Mutating a nanobody against a DUF3168 domain-containing protein

The target, a DUF3168 domain-containing protein from Betaproteobacteria: MADPLAWEMALTRAEFLRLLPVAVGDAPFRIDGDGIVSNGGPPPWRIRLEDRPPRAFGPVGIPVLAVTLEVDADGAARDAFIARFLLGYQRAGG

The starting nanobody: QVQLQESGGGLVQAGGSLRLSCAASGSSISGRLVGWYRQAPGKQREFVAISFQTLRYEAGSVKGRFTISRDNAKNTVYLQMNSLEPEDTAVYYCNVNIGYDEYWGQGTQVTVSA

Predicted starting complex, target first:
């Protein structure tokens, strides 16, 4: 796998999972504990999730989900997958 | 009304540097998917860099030379371009996604001479 990407998202684990099929172009995957693994490719990928304490924002808490993404691709194919993946979450998450 | 204004393009010698800016107005870019794309004459628009929430990612062709960043307080996206090569010559476009709407700047020309 190429170098992993890691960041935090302001959404719950449940919301992340609900949006994941669109983000990966309806490619099949399986969930194995905190990990999510593509069923092959192209490209093969893996995601690991970690729930973090919510961030305070006035009277409410903002969910924090740590996401690690590994994509078994390089060059333009890797770039295209990542751009599509992130766009899927931006559009659906509003 | 969301508007994007790019600046910082120009003519530069190979090996030089430029910093592009994209000032957004009408909505906050904090936490939003923002990016830079480029289009050389006769070619399709090409991904350069993208940032989403705390993630920053640059295309493999520019990795190590270009860095996307943002200043949420100034509502501005940046692209630091170092070690420029003639093949980087293109019109560079800022892109911001807010909800279901996609916004593009008018573009700024970057020309890298040998």
């Amino acid at each position: 796998m190429a170098d992993p990407l890691a960041w935090e998202m302001a959404l719950t684990r449940a919301e992340f999972l609900r949006l994941l099929p669109v983000a990966v172009g309806d490619a099949p995957f399986r969930i194995d504990g905190d990990g999510i693994v593509s069923n092959g490719g192209p490209p093969p990928w893996r995601i690991r999730l970690e729930d973090r304490p919510p961030r305070a924002f006035g009277p409410v808490g903002i969910p924090v989900l740590a996401v690690t993404l590994e994509v078994d691709a390089d060059g333009a194919a890797r770039d295209a997958f990542i751009a599509r993946f992130l766009l899927g979450y931006q559009r659906a998450g509003g | 009304q969301v508007q994007l204004q790019e600046s910082g393009g120009g003519l530069v010698q190979a090996g030089g540097s430029l910093r592009l800016s994209c000032a957004a107005s009408g909505s906050s870019i904090s936490g939003r998917l923002v990016g830079w794309y480029r289009q050389a004459p006769g070619k399709q628009r090409e991904f350069v860099a993208i940032s989403f929430q705390t993630l920053r990612y640059e295309a493999g062709s520019v990795k190590g030379r270009f860095t996307i960043s943002r200043d949420n307080a100034k509502n501005t996206v940046y692209l630091q371009m170092n070690s420029l090569e003639p093949e980087d010559t293109a019109v560079y476009y800022c892109n911001v996604n807010i909800g279901y709407d996609e916004y593009w700047g008018q573009g700024t020309q970057v020309t890298v001479s040998a």

The site combines a helical stretch of the target, from Arg78 to Arg91, with strand residues Leu5, Trp7, Glu8 and Met9 and nearby loops. The binder meets it with all three CDR loops and some framework. Numbering runs sequentially along each chain, with no antibody scheme. All structures here are models, and every effect on binding is predicted from them rather than measured. Each mutant is compared with the working design, the best one so far.

1. How does Ile50 to Thr, in CDR2, affect recognition of the target? Predicted recognition improves, and the mutant becomes the working design. Ile50 rests against the target's Ala83 and Leu86, whereas the smaller, more polar Thr only grazes Leu86. Reduced contact does not explain a gain, though Thr may fit more easily beside the helix.

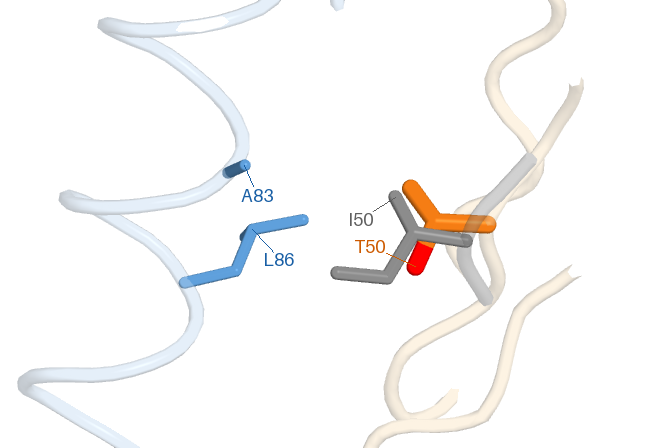
Ile50 to Thr beside target Ala83 and Leu86, with the old side chain gray, the new one orange and the target's residues blue. Each close-up shows one of several predicted models, with close polar atoms joined by dashes; the text counts only contacts that most of the models share.

2. Is Gly99 to Phe, in CDR3, harmful or helpful? Harmful, the prediction says, so Gly stays. Both residues merely brush the target's Gln90 and Arg91. The ring finds no new packing, and the loop may miss the backbone freedom of glycine.

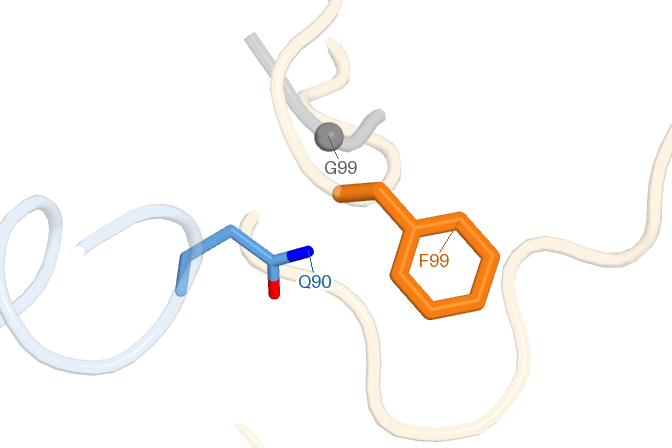
Gly99 to Phe near target Gln90.

3. After Leu33 to Ile, in CDR1, does the binder attach better? No, it is predicted to attach far less well, and Leu stays. Leu33 lies against the target's Leu86, Leu87 and Gln90, and its backbone hydrogen-bonds to Gln90. The mutant has no reliable modelled placement. Ile is equally large but branches nearer the backbone, which suggests that shape matters here.

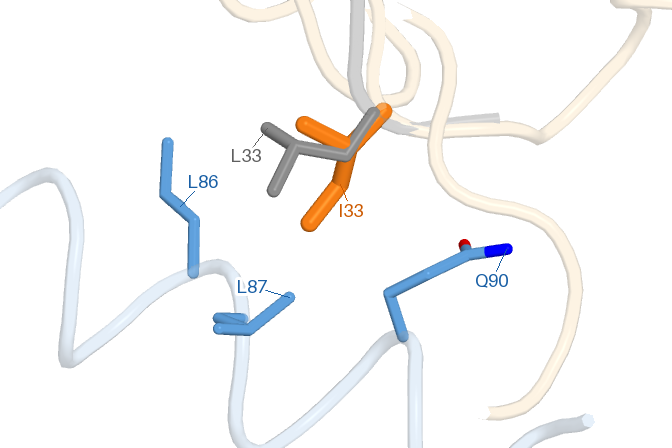
Leu33 to Ile with target Leu86, Leu87 and Gln90.

4. Should I expect Gly31 to Arg, Leu55 to His and Ile98 to Phe, together, to boost binding? No, expect a steep decline, and none is kept. Gly31 in CDR1 and Ile98 in CDR3 only skim the target's Gln90, while Leu55 in CDR2 nestles against its Trp7 and Leu86. The mutant cannot be placed with confidence. A polar His on that hydrophobic patch is a plausible cause, but the three effects cannot be separated.

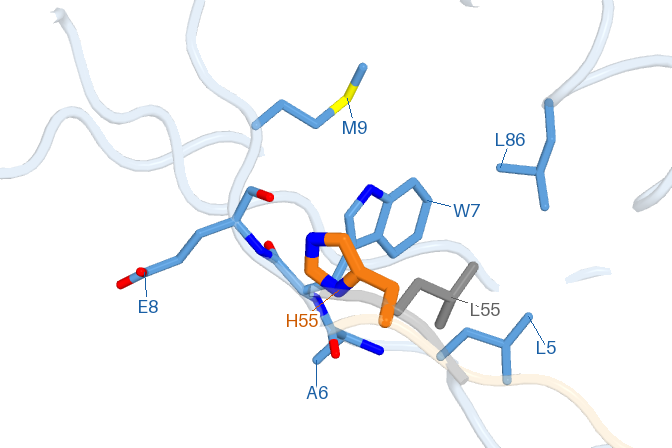
Leu55 to His, laid onto the earlier design's pose, with target Trp7, Leu86 and their neighbours.

5. What does Tyr57 to Met, in CDR2, do to recognition? Predicted recognition suffers badly, so Tyr stays. Tyr57 packs against the target's Leu5, Arg78, Asp79 and Ile82 and hydrogen-bonds to Arg78 and Asp79. Met offers neither ring nor hydroxyl, which may be why no convincing complex emerges.

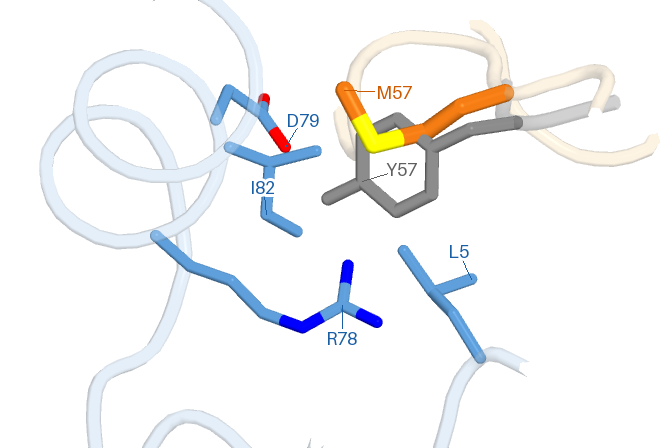
Tyr57 to Met among target Leu5, Arg78, Asp79 and Ile82.

6. Does Leu55 to Ile hurt or help? It hurts greatly in the model, and is dropped. Leu's fit against the target's Trp7 and Leu86 gives way to an uncertain binding position. Since Ile is just as hydrophobic, this patch between strand and helix seems to need leucine's shape too.

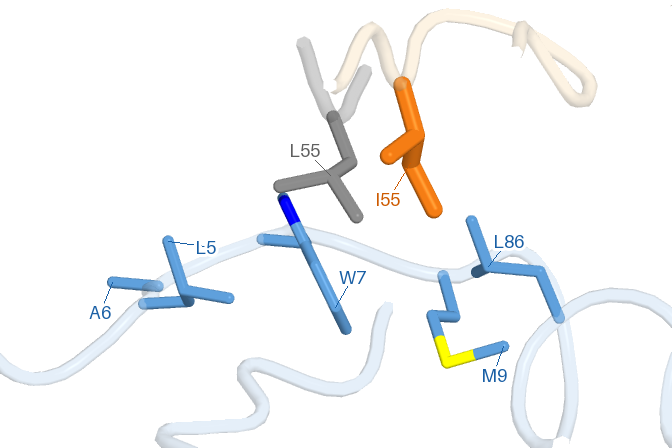
Leu55 to Ile near target Trp7, Met9 and Leu86.

7. Does the binder hold on better after Leu33 to Tyr? No, its predicted hold is weaker, and Leu again stays. The mutant has no dependable pose to show its contacts. The spot beside the target's Leu86, Leu87 and Gln90 appears to suit Leu better than either a large ring or the differently branched Ile.

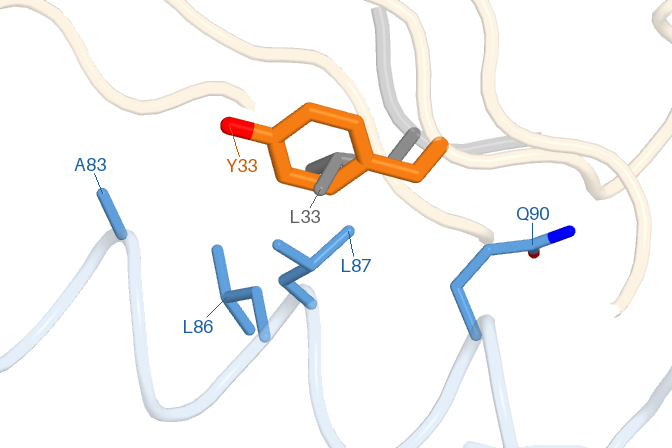
Leu33 to Tyr with target Ala83, Leu86, Leu87 and Gln90.

8. Is a boost likely from Thr54 to Val, in CDR2? No, expect a large decline, so Thr remains. Its hydroxyl hydrogen-bonds to the backbone of the target's Glu8. Val has almost the same shape with a methyl in place of that hydroxyl, and the model no longer settles on a complex. The lost bond is the likely cause.

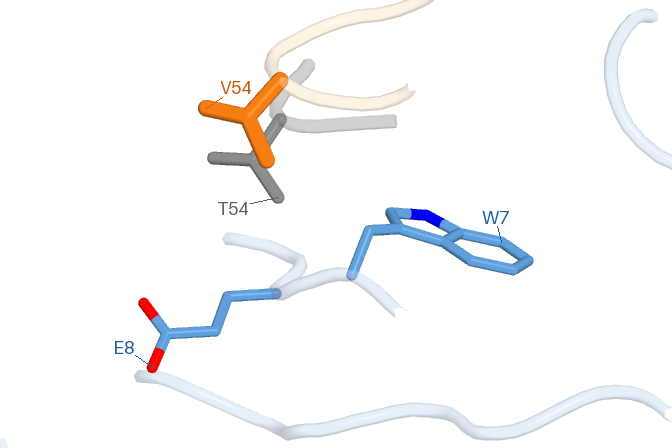
Thr54 to Val beside target Trp7 and Glu8.

9. How is recognition affected by Phe52 to Tyr, in CDR2? It is predicted to improve, and Tyr joins the working design. Both rings press on the target's Leu86, Tyr89 and Gln90. Tyr preserves that packing and adds a hydroxyl, but no new hydrogen bond appears in this mutant, so the contacts leave the gain unexplained.

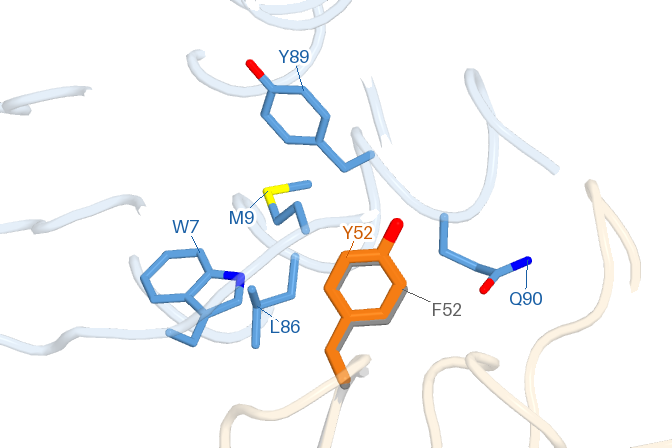
Phe52 to Tyr with target Met9, Leu86, Tyr89 and Gln90.

10. Is Thr50 to Ala helpful or harmful? Very harmful, by prediction, and Thr is retained. Thr50 only grazes the target's Leu86, yet with Ala the binder's position becomes doubtful. Thr outdoes both the larger Ile and the smaller Ala, so its middling size or its hydroxyl may help to seat CDR2.

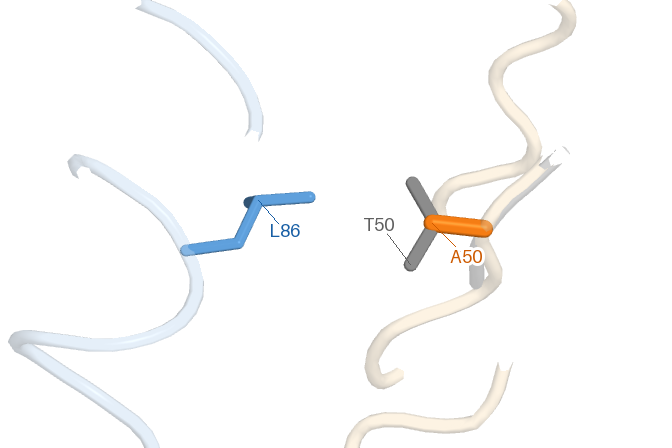
Thr50 to Ala near target Leu86.

11. After Tyr100 to Gln, in CDR3, is attachment better than before? Yes, the binder is predicted to attach better, and Gln is carried forward. Tyr only leans on the target's Arg91, while Gln keeps that contact and hydrogen-bonds to the Arg91 backbone. The binder's Asn97 also gains packing on the target's Gln90. A flexible amide seems well suited to the exposed backbone at a helix end.

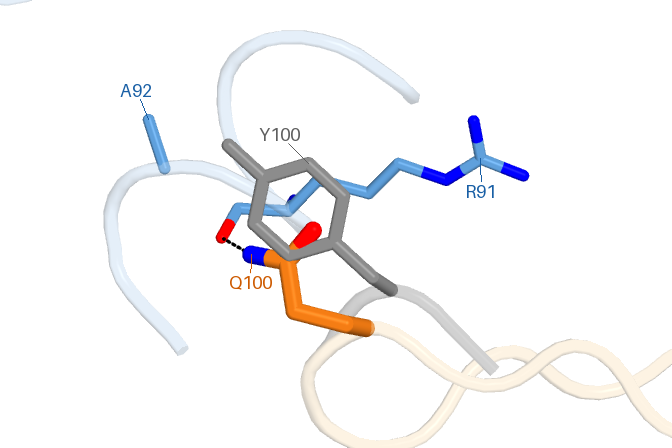
Tyr100 to Gln beside target Arg91 and Ala92.

12. Should I expect Gly31 to Ala, Gln53 to His and Ala59 to Gly, together, to boost binding? Yes, a boost is predicted, and all three enter the working design. Position 31 still just touches the target's Gln90, and position 59, in CDR2, its Asp79. His53, also in CDR2, keeps Gln's packing on target Met9 and its bond to the Ala10 backbone, and adds packing on Ala10 and a bond to the Gly94 backbone. The binder's Tyr52 now hydrogen-bonds to the backbone of target Gln90 and Gly94. This richer network may explain the gain, but no one mutation can be credited.

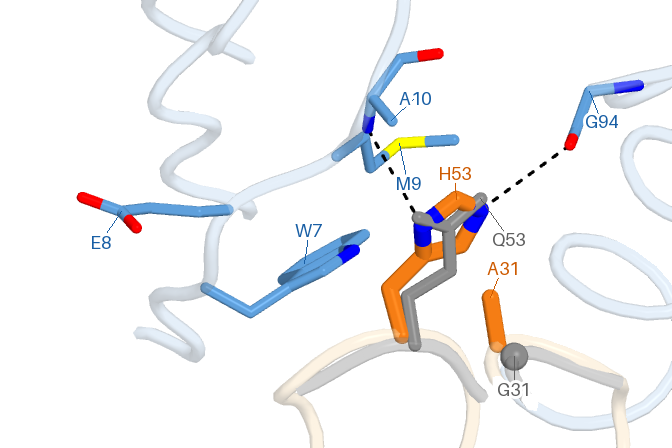
Gln53 to His and Gly31 to Ala, with target Met9, Ala10 and Gly94.

13. What is the effect of Tyr57 to Phe on recognition? Predicted recognition falls sharply, and Tyr stays. Phe retains a ring that could meet the target's Leu5 and Ile82, but lacks the hydroxyl for bonding to its Arg78 and Asp79, and no trustworthy pose results. Taken with the Met mutant, this points to the hydroxyl as important.

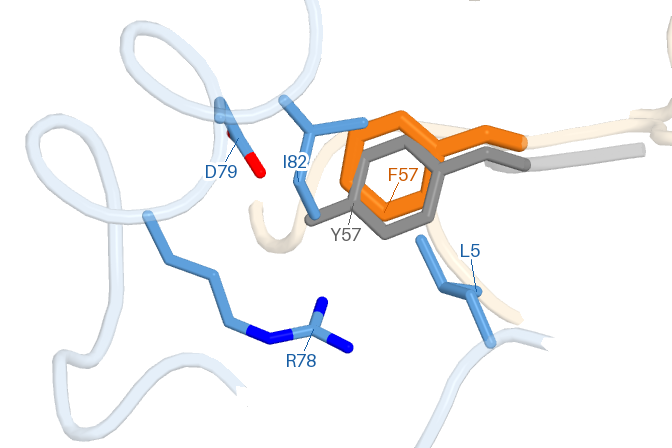
Tyr57 to Phe among target Leu5, Arg78, Asp79 and Ile82.

14. Are Arg32 to Lys, Thr50 to Ile and Asn97 to His, combined, harmful or helpful? Harmful, as computed, and all are set aside. Lys32 in CDR1 keeps Arg's light touch on the target's Gln90 but loses that on Gly94. Ile50 packs against target Ala83 where Thr grazed Leu86, and His97 in CDR3 adds target Leu87 to Asn's contact with Gln90. Extra packing thus need not help. Ile50 also fares worse than Thr in the first mutant, though its share here is unknown.

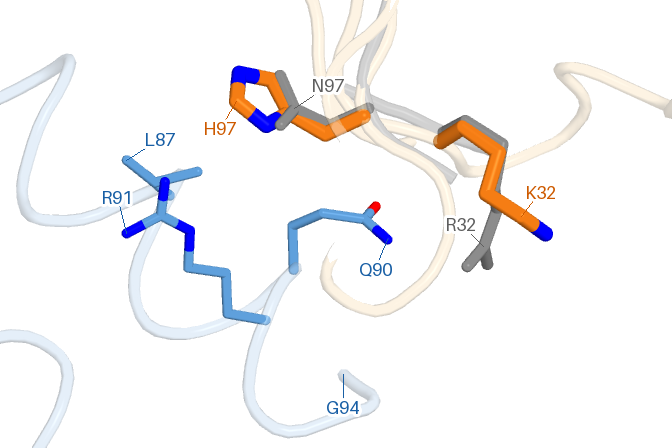
Asn97 to His and Arg32 to Lys, with target Leu87, Gln90, Arg91 and Gly94.

15. Does the binder attach better after Tyr52 to Gly? No, predicted attachment is much poorer, so Tyr remains. Its ring covers the target's Met9, Leu86, Tyr89 and Gln90, and its hydroxyl bonds to the backbone of Gln90 and Gly94. Gly can supply none of this, and the complex cannot be modelled reliably. A central anchor has probably been removed.

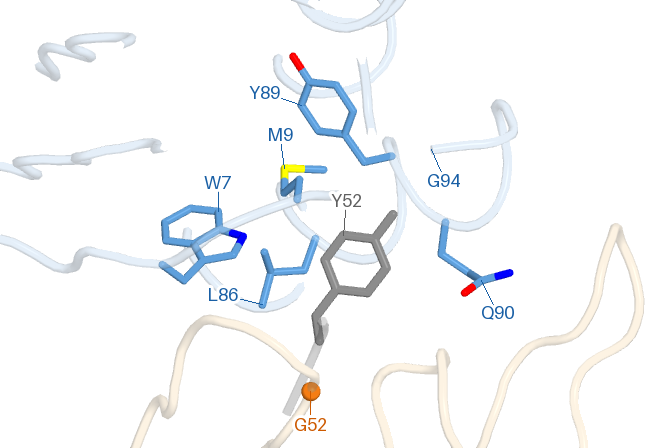
Tyr52 to Gly, laid onto the earlier design's pose, with target Met9, Leu86, Tyr89, Gln90 and Gly94.

16. Can I expect stronger binding from Thr54 to Ile? No, expect a severe drop, and Thr is kept. Like Val, Ile has no hydroxyl to offer the backbone of the target's Glu8, and again no clear pose emerges. Added hydrophobic bulk apparently cannot replace that hydrogen bond.

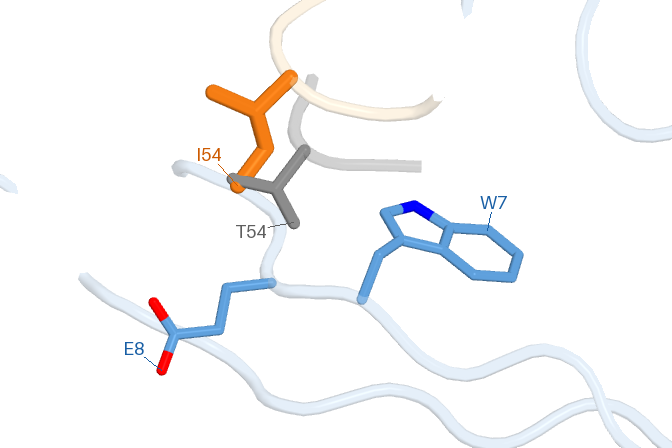
Thr54 to Ile beside target Trp7 and Glu8.

17. How does Ala31 to Leu affect recognition? Predicted recognition improves, and the mutant becomes the working design. Ala only brushes the target's Gln90, while the longer Leu also just reaches its Ala10. A little extra cover at the rim may help, though such faint contacts are a weak explanation.

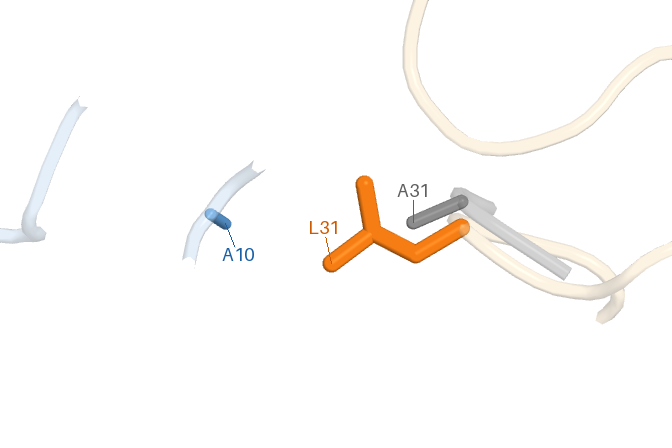
Ala31 to Leu near target Ala10.

The best design overall carries Gly31 to Leu, Ile50 to Thr, Phe52 to Tyr, Gln53 to His, Ala59 to Gly and Tyr100 to Gln. It is predicted to bind far better than the start, with a confidently modelled interface.

Its sequence: QVQLQESGGGLVQAGGSLRLSCAASGSSISLRLVGWYRQAPGKQREFVATSYHTLRYEGGSVKGRFTISRDNAKNTVYLQMNSLEPEDTAVYYCNVNIGQDEYWGQGTQVTVSA

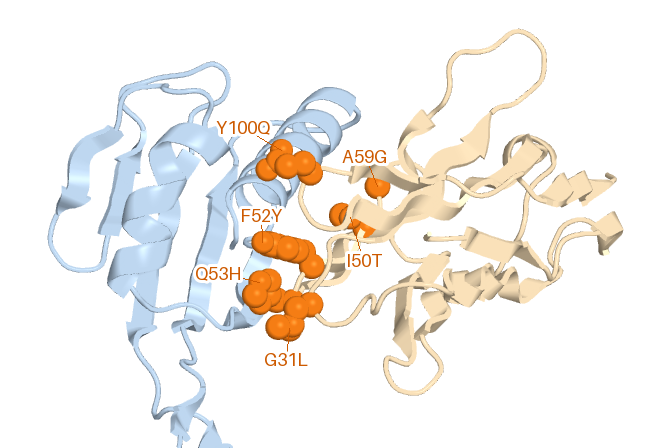
The whole final complex, with the target pale blue, the binder pale orange and the side chains that differ from the start as orange spheres.

What, then, does this target want from a binder? The predictions favor a closely fitted hydrophobic core around the target's Leu86, made of the binder's Leu33, Leu55 and an aromatic ring at 52, preferably Tyr. Around it they favor hydrogen-bonding side chains: Tyr57 for target Arg78 and Asp79, Thr54 for the Glu8 backbone, and Gln100 for the Arg91 backbone. His53 reaches the backbone of target Ala10 and Gly94, though it is never tested alone. Thr is the preferred residue at binder position 50, Leu at 31 and Gly at 99. The binder's framework adds untested support in the final model, with Phe47 against target Asp79 and Ala83, Gly60 bonded to Asp79, and Lys63 in a salt bridge with Asp3.

The predictions argue against removing the hydroxyls at binder positions 54 and 57, stripping the ring from 52, shrinking 50 to Ala, or putting Tyr at 33 or Phe at 99. Even Ile in place of Leu33 or Leu55 is expected to cost a great deal.